The starting design is a 93-residue minibinder, and its partner is an antitoxin of the bacterial HicB family, which belongs to a toxin-antitoxin system. No binding was measured: every structure and every outcome described here is computed by a model that predicts structures.

Target sequence: MSEFRPEISHYTYRVTWSADDQEFVATCAEFPSLSWLATSQIEALQGLQEMLREVIADMAEQELAIHAAEEGMSLNQYVLRKLSAA

Starting binder sequence: QLTYRRRAQIYAKYIPDPENPGAYYIVFTARVRTADGERRNVLVKFFIPAEEFESMTVEELIEEGEERVEELAEENGLPIEFEPSSARLQVVQ

In silico complex, binder last:
Amino acid sequence: MSEFRPEISHYTYRVTWSADDQEFVATCAEFPSLSWLATSQIEALQGLQEMLREVIADMAEQELAIHAAEEGMSLNQYVLRKLSAA
Amino acid sequence: QLTYRRRAQIYAKYIPDPENPGAYYIVFTARVRTADGERRNVLVKFFIPAEEFESMTVEELIEEGEERVEELAEENGLPIEFEPSSARLQVVQ
């Protein structure tokens, strides 16, 4: 999906050192509540971008709908089945 | 040793269903310490029916995410330990 998500490459990122955490912290202006910590600046930035792909994907709705349709279920039935399969 | 003092993040996005109550798509992340002493990030994603999600506290959501991480770690034979945690919760509709 990387080609499908050029928008996150356009986001405004910041990587700073956190003395409290003793690690680098990556954040972005577009999702100010999200962060990713790592021992290097590059790992922090890359981890944040990986998390962003999971968070902003319209794909969450599309993947769930696709999986539900493949099972012949409504969205709610599919979600309930996945939770009960523990 | 110095450990991070806050490490759970909970992103929740409401997914509507035109014929039924919807569900929340959850992305849960946490920092864990593995047996080699290294700190690592973990990420799990799952869905919770909307009625259930709306009745849960942030603490209950953390517990749910941690259970899923523990299940994954057990399946892979990787002993982990959660460090002291609090959470940031972001809900998107």

How does the starting design sit? It lays its first three strands against the target. Binder Gln9 hydrogen-bonds to target Ser35, and Tyr11 packs against Val55. Val27 and Leu43 lie over Glu54, with Leu43 also meeting Met51. Arg31 forms a salt bridge with Glu23, Lys45 another with Glu54, and Asn41 packs on Trp36. Further along, Phe47 rests on Leu64 and Val79. This is the first baseline.

## Mutant 1: A23V

Binder Ala23, on strand 2, packs on target Val79. Does A23V disrupt the binder's association with the target?

No, association is predicted to be unaffected, and the baseline keeps Ala23. The binder shifts, leaving Val23 only a slight contact with Gln62, while Val27 loses Glu54. These contacts don't explain why the result is level.

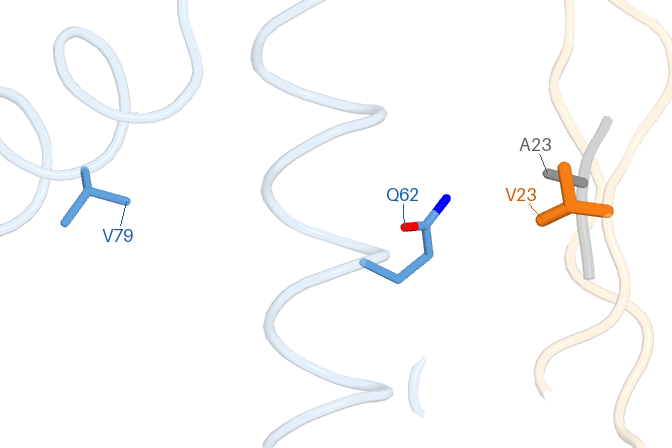
A23V in close-up, with the old side chain gray, the new one orange, and target residues Gln62 and Val79 blue. The close-ups each come from a single predicted structure, whose polar contacts are dashed; only those that persist from model to model count as bonds in the text.

## Mutant 2: R31Q

Binder Arg31, on strand 2, holds a salt bridge with target Glu23. Can the R31Q variant out-bind the baseline?

No, it is predicted to fall short, so Arg31 stays. The model finds no placement reliable enough to read new contacts from. A likely reason is charge: neutral glutamine cannot form a salt bridge with Glu23.

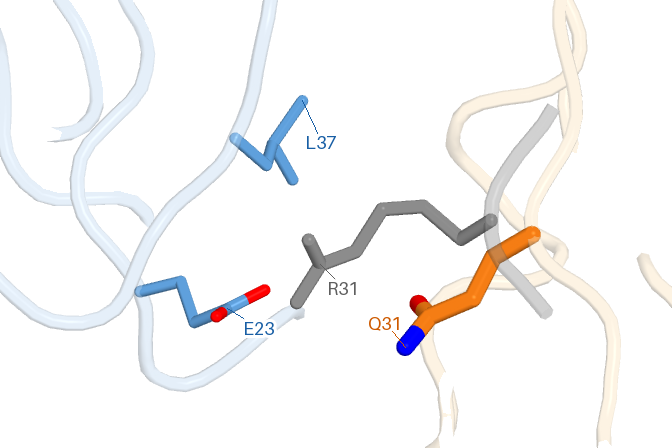
R31Q in close-up, with target residues Glu23 and Leu37.

## Mutant 3: R5K, K13S, F47Y, I48R

Binder Arg5 lies loosely near target Asp20 and Asp21, Lys13 near Asp58 and Glu61, and Ile48 near Leu83; Phe47 packs on Leu64 and Val79. Do these four edits bring about stronger binding than the baseline's?

No; predicted binding matches the baseline, which stays unchanged. The binder settles in a different pose, with Ser13 slightly touching Met59 and Tyr47 slightly touching Asp58. Lys5 and Arg48 hold no steady contact. With the whole binder moved, no single edit can be judged.

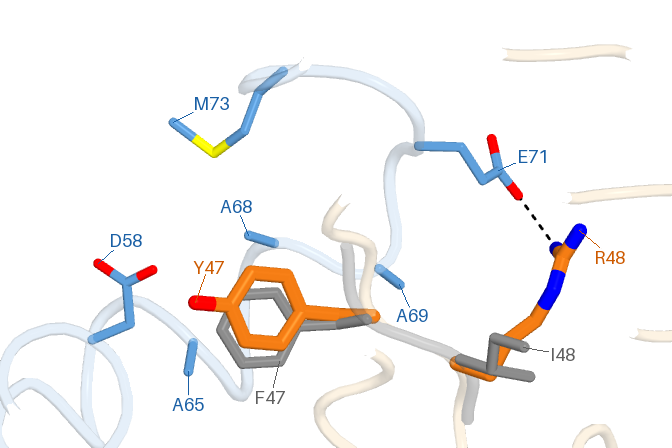
F47Y and I48R in close-up, the old binder laid onto the new pose, with target residues Asp58, Ala65, Ala68, Ala69, Glu71 and Met73.

## Mutant 4: E75A

Binder Glu75 sits on helix 2 and has no steady contact with the target. Does E75A disrupt the association?

No, association is predicted to be promoted, and Ala75 joins the baseline. Ala75 touches nothing either, but the binder shifts. Tyr11 trades Val55 for Leu34, Lys13 packs on Met59, and Tyr25 hydrogen-bonds to Asp58, while Val27 and Lys45 stop packing on Glu54. The contacts don't show how a residue away from the interface brings this about.

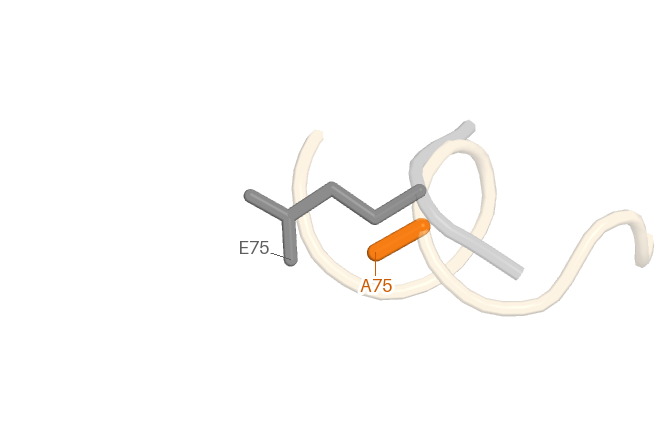
E75A in close-up, the old binder laid onto the new pose, with no target residue close enough to be drawn.

## Mutant 5: L43K

Binder Leu43, on strand 3, packs on target Met51. Can the L43K variant out-bind the baseline?

No, it is predicted to fall far short, and Leu43 stays. No trustworthy pose emerges, so there are no new contacts to describe. Placing a charge where a greasy side chain meets Met51 is a probable cost.

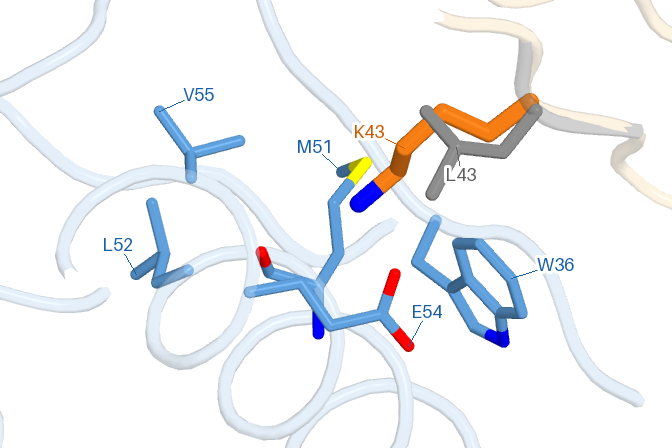
L43K in close-up, the variant laid onto the earlier design's pose, with target residues Trp36, Met51, Leu52, Glu54 and Val55.

## Mutant 6: Y11I

Binder Tyr11, on strand 1, packs on target Phe31 and Leu34. Does Y11I bring about stronger binding than the baseline's?

No, predicted binding weakens greatly, and Tyr11 stays. The model cannot place this mutant with confidence. Isoleucine is greasy but has no aromatic ring, which may be what this spot beside Phe31 misses.

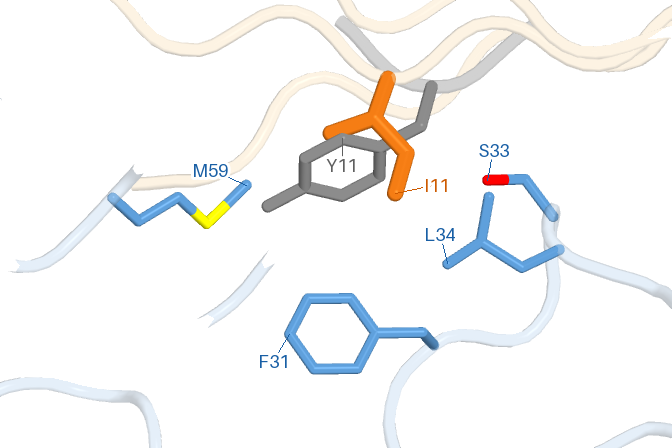
Y11I in close-up, with target residues Phe31, Ser33, Leu34 and Met59.

## Mutant 7: K13R

Binder Lys13, on strand 1, forms a salt bridge with target Glu3 and packs on Met59. Does K13R disrupt the association?

Yes, association is predicted to be strongly disrupted, and Lys13 stays. Again the pose is too uncertain to read. Both side chains are positively charged, so loss of charge cannot be the reason, and the contacts offer no other.

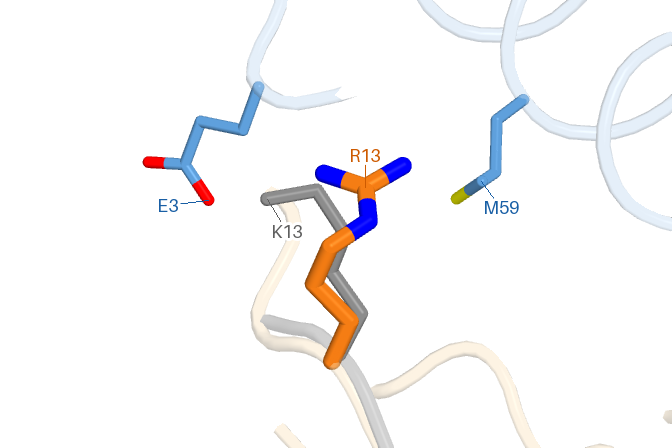
K13R in close-up, the variant laid onto the earlier design's pose, with target residues Glu3 and Met59.

## Mutant 8: Q9S

Binder Gln9, on strand 1, hydrogen-bonds to target Ser35. Can the Q9S variant out-bind the baseline?

Yes, it is predicted to, and Ser9 joins the baseline. Ser9 packs on Leu34 and hydrogen-bonds to the backbone of Ser35. The binder shifts, costing Arg88 its packing on Ser33 and Gln90 its contacts with Pro32 and Ser33. Serine may suit the spot by being smaller yet still polar.

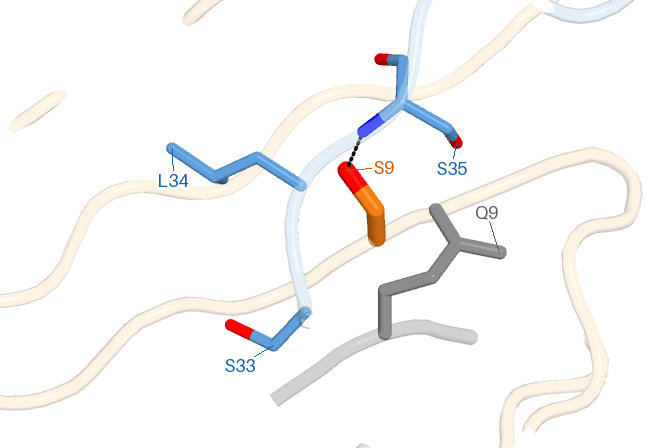
Q9S in close-up, with target residues Ser33, Leu34 and Ser35.

## Mutant 9: V27S

Binder Val27, on strand 2, packs on target Leu34 and Val55. Does V27S bring about stronger binding than the baseline's?

No, predicted binding weakens greatly, and Val27 stays. There is no dependable pose to inspect. Serine is smaller and more polar, probably a poor match for two greasy neighbors.

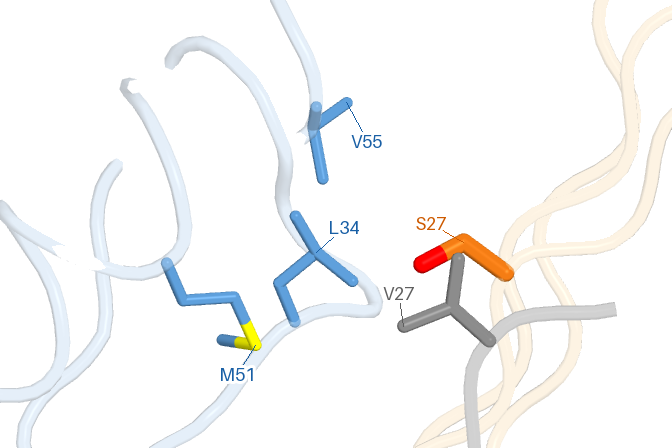
V27S in close-up, with target residues Leu34, Met51 and Val55.

## Mutant 10: I15Y

Binder Ile15, on strand 1, makes only slight contact with target Gln62 and Ile66. Does I15Y disrupt the association?

No, association is predicted to be promoted, and Tyr15 joins the baseline. Tyr15 packs on Gln62, Glu63 and Ile66 and hydrogen-bonds to Glu63. The pose shifts, and Gln90 now packs on Pro32. The larger side chain, with its polar hydroxyl, likely accounts for the added contacts at this position.

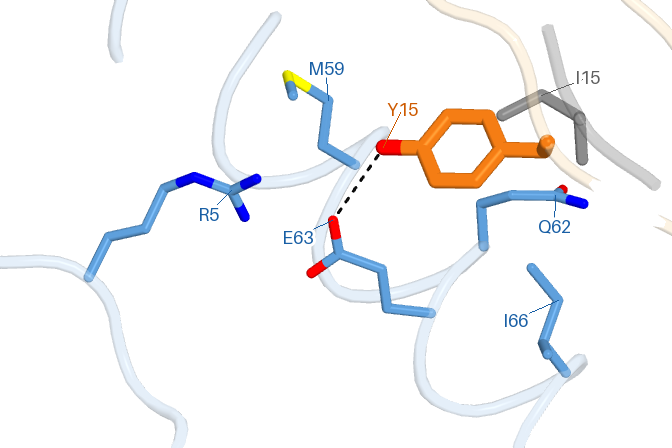
I15Y in close-up, with target residues Arg5, Met59, Gln62, Glu63 and Ile66.

## Mutant 11: R7Y, I10E, Y15H, R88I

Binder Arg7 forms a salt bridge with target Asp21, and Ile10 hydrogen-bonds to Ser33 through its own backbone. Tyr15 holds Gln62, Glu63 and Ile66, while Arg88 lies loosely near Ser33. Can this variant out-bind the baseline?

No, it is predicted to fall far short, and all four edits are dropped. Tyr7 and Ile88 have no steady contact, Glu10 only grazes Ser33, and His15 only grazes Ile66. In the shifted pose, Tyr11 leaves Phe31 and Leu34, and Lys13 leaves Met59. The losses are broad, but the share of each edit is unknown.

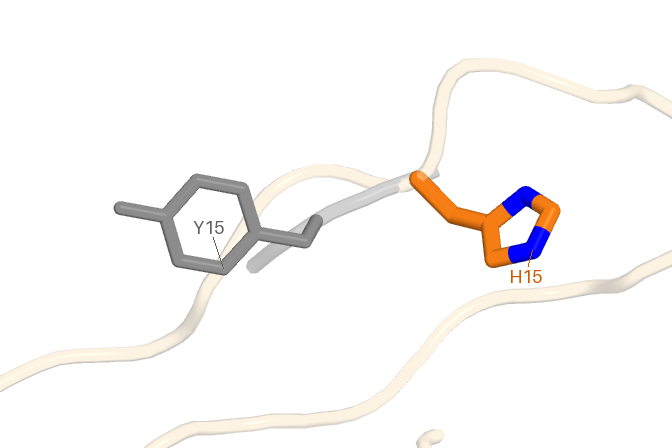
Y15H in close-up, the old binder laid onto the new pose, with no target residue close enough to be drawn.

## Mutant 12: S9D, K13E, Y15I, A75E

Binder Ser9 hydrogen-bonds to the backbone of target Ser33, Lys13 packs on Met59, and Tyr15 holds Gln62, Glu63 and Ile66. Ala75 touches nothing. Do these edits together bring about stronger binding than the baseline's?

No, predicted binding weakens, and the baseline is unchanged. Asp9 packs on Ser33 and Leu34 and hydrogen-bonds to Ser35, including its backbone. Glu13 pairs with the target's Arg5, and Arg88 gains a hydrogen bond to the backbone of Pro32. Against that, Ile15 makes only slight contact, Tyr11 loses Met59, and Glu75 still touches nothing. The smaller side chain at 15 may contribute, but nothing here isolates it.

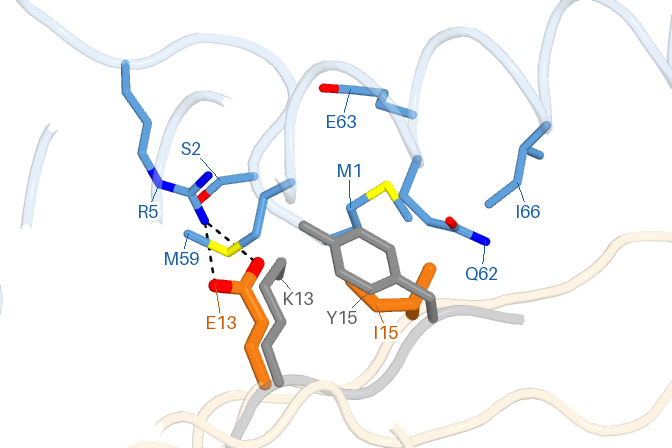
Y15I and K13E in close-up, with target residues Met1, Ser2, Arg5, Met59, Gln62, Glu63 and Ile66.

## Mutant 13: L89M

Binder Leu89, on strand 4, lies at the edge of contact with target Ser33. Does L89M disrupt the association?

No, association is predicted to be unaffected, and Leu89 stays. Met89 touches Ser33 just as lightly, while Lys13 gains a salt bridge with Glu3. Both side chains are greasy and similar in size, which fits the level result.

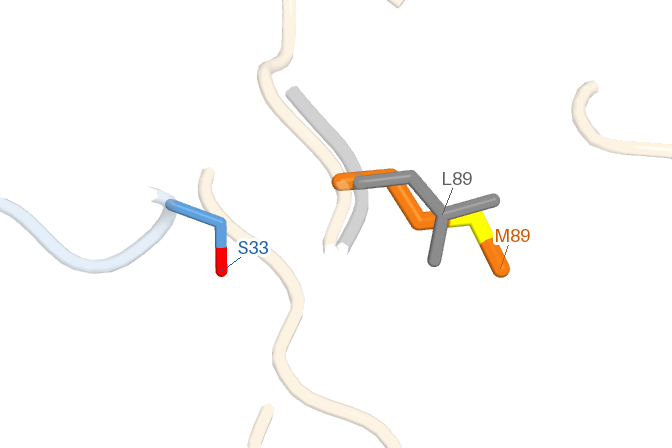
L89M in close-up, with target residue Ser33.

## Mutant 14: K13V, R39H, K45L, F47D

Binder Lys13 packs on target Met59, and Arg39 forms a salt bridge with Glu23 and hydrogen-bonds to the backbone of Asp21. Lys45 forms salt bridges with Glu54 and Asp58, and Phe47 packs on Gln62. Can this variant out-bind the baseline?

No, it is predicted to fall far short, and none of the edits is kept. Val13 and His39 have no steady contact, Leu45 keeps only its packing on Asp58, and Asp47 merely grazes Gln62. The pose shifts, and Tyr15 loses Glu63. Losing positive charges opposite an acidic surface probably hurts, though the edits cannot be separated.

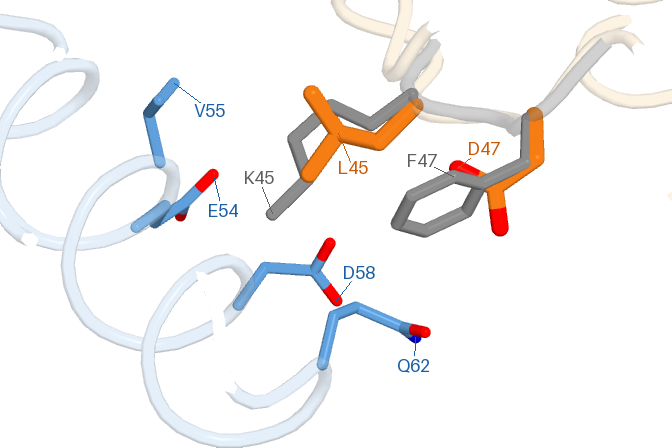
K45L and F47D in close-up, the old binder laid onto the new pose, with target residues Glu54, Val55, Asp58 and Gln62.

## Mutant 15: R7K, Y11F, G22P, V69A

Binder Arg7 forms a salt bridge with target Asp21, and Tyr11 packs on Phe31, Leu34 and Met59. Binder Gly22 and Val69 touch nothing steadily. Do these edits bring about stronger binding than the baseline's?

Yes, stronger binding is predicted, and all four join the baseline. Phe11 keeps its neighbors and adds target Phe4. Lys7 loses the salt bridge, Pro22 and the binder's Ala69 touch nothing, Glu19 gains packing on the target's own Ala69, and Lys13 leaves Met59. Phe11 keeps the aromatic ring in greasy surroundings, a plausible help, but the gain belongs to the set.

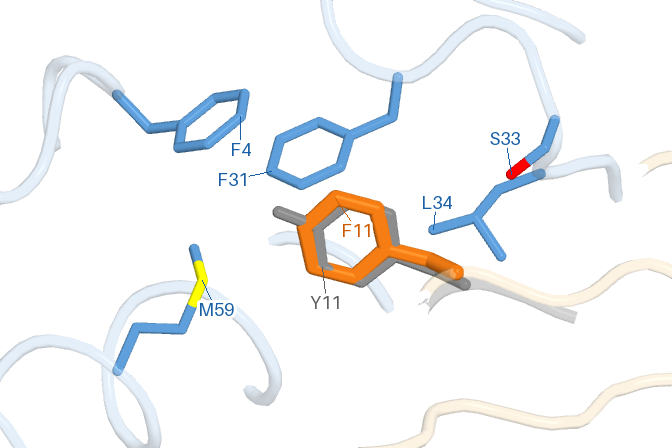
Y11F in close-up, with target residues Phe4, Phe31, Ser33, Leu34 and Met59.

## Mutant 16: L43R

Binder Leu43 packs on target Met51. Does L43R disrupt the association?

Yes, association is predicted to be disrupted, and Leu43 stays. Yet Arg43 keeps Met51, adds Trp36, and forms a salt bridge with Glu54. The contacts alone would not suggest a loss; perhaps a charge is costly in this greasy spot.

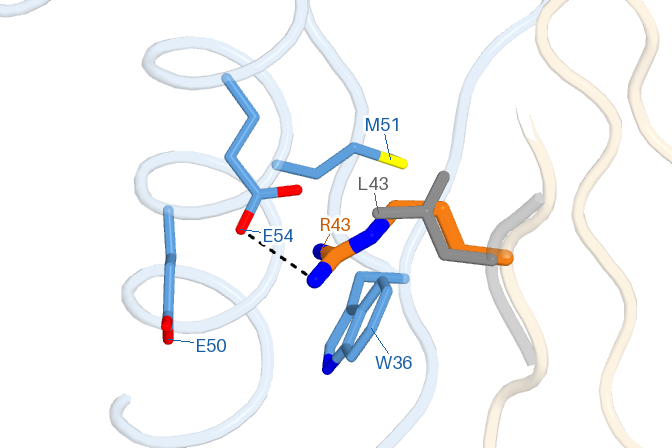
L43R in close-up, with target residues Trp36, Glu50, Met51 and Glu54.

## Mutant 17: R6P

Binder Arg6, in the loop before strand 1, forms a salt bridge with target Glu23. Can the R6P variant out-bind the baseline?

No, it is predicted to tie, and Arg6 stays. Pro6 has no steady contact. Arg31 and Arg39 also pair with Glu23 in the baseline, so the lost charge may be partly covered.

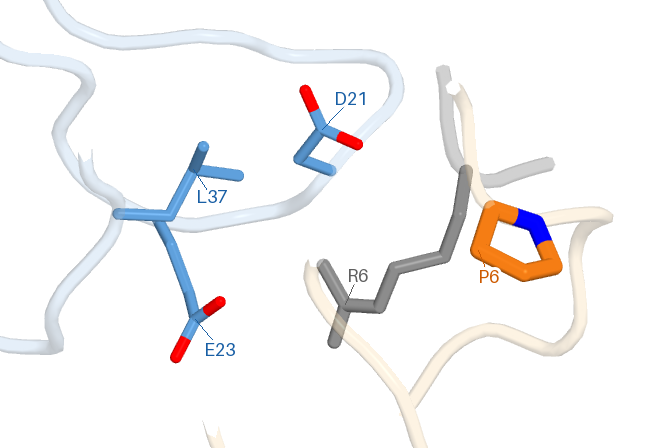
R6P in close-up, with target residues Asp21, Glu23 and Leu37.

## Mutant 18: L2P, Y15L, T29V, E81K

Binder Tyr15 packs on target Met59, Gln62 and Ile66, and Thr29 on Met51. Leu2 and Glu81 touch nothing steadily. Do these edits bring about stronger binding than the baseline's?

No; predicted binding matches the baseline, which is kept. Leu15 holds only Gln62, while Val29 packs on both Trp36 and Met51. Lys13 gains Met59, Tyr25 gains Gln62, and Pro18 loses Ala69; Pro2 and Lys81 remain without contacts. Gains and losses may offset each other.

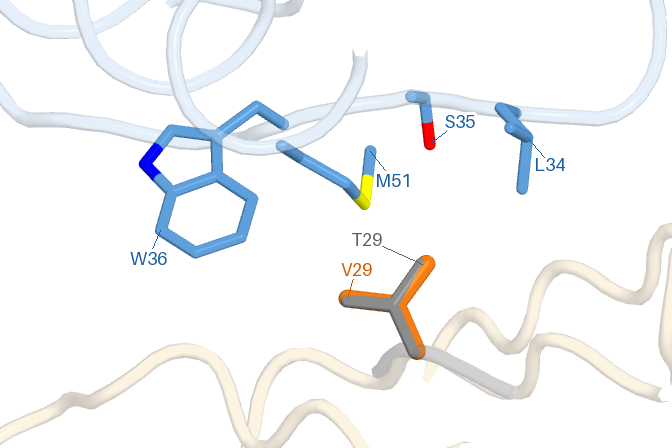
T29V in close-up, with target residues Leu34, Ser35, Trp36 and Met51.

## Which design stands at the end?

It is the baseline set by R7K, Y11F, G22P and V69A, which also carries E75A, Q9S and I15Y. It is predicted to bind far better than the starting design, through a confidently modelled interface.

Final binder sequence: QLTYRRKASIFAKYYPDPENPPAYYIVFTARVRTADGERRNVLVKFFIPAEEFESMTVEELIEEGEERAEELAEANGLPIEFEPSSARLQVVQ

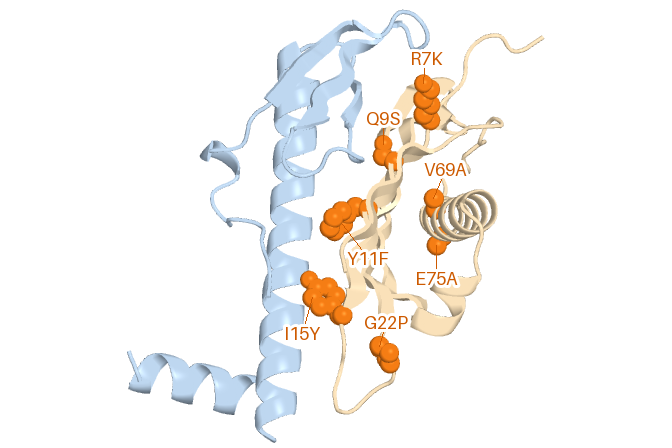
The whole final complex, target pale blue and binder pale orange, with side chains that differ from the start as orange spheres.

## What does this target want from a binder?

The predictions favor greasy side chains in the middle of the interface. Position 43 wants leucine against Met51, and both charged replacements lose. Position 27 wants valine rather than serine, near Val55. Position 11 favors an aromatic ring near Phe31 and Leu34: isoleucine fails badly, while phenylalanine arrives within a winning set.

Around that center, the target's acidic residues favor positive charge. Arg31 matters opposite Glu23, whereas Arg6 appears dispensable. Arg39 and Lys45 face Glu23, Glu54 and Asp58, but they are only tested together, so their separate worth is open. Lys13 is best left alone, since even arginine fails there, though serine appears in an early set that ties.

Small, polar serine does well at position 9, beside Leu34 and Ser35. Tyrosine improves on isoleucine at position 15, though leucine ties within a set. Alanine is favored at position 75 for reasons the contacts don't reveal. The main things to avoid are a charge at 43, a polar residue at 27, the loss of the ring at 11 and the loss of charge at 31.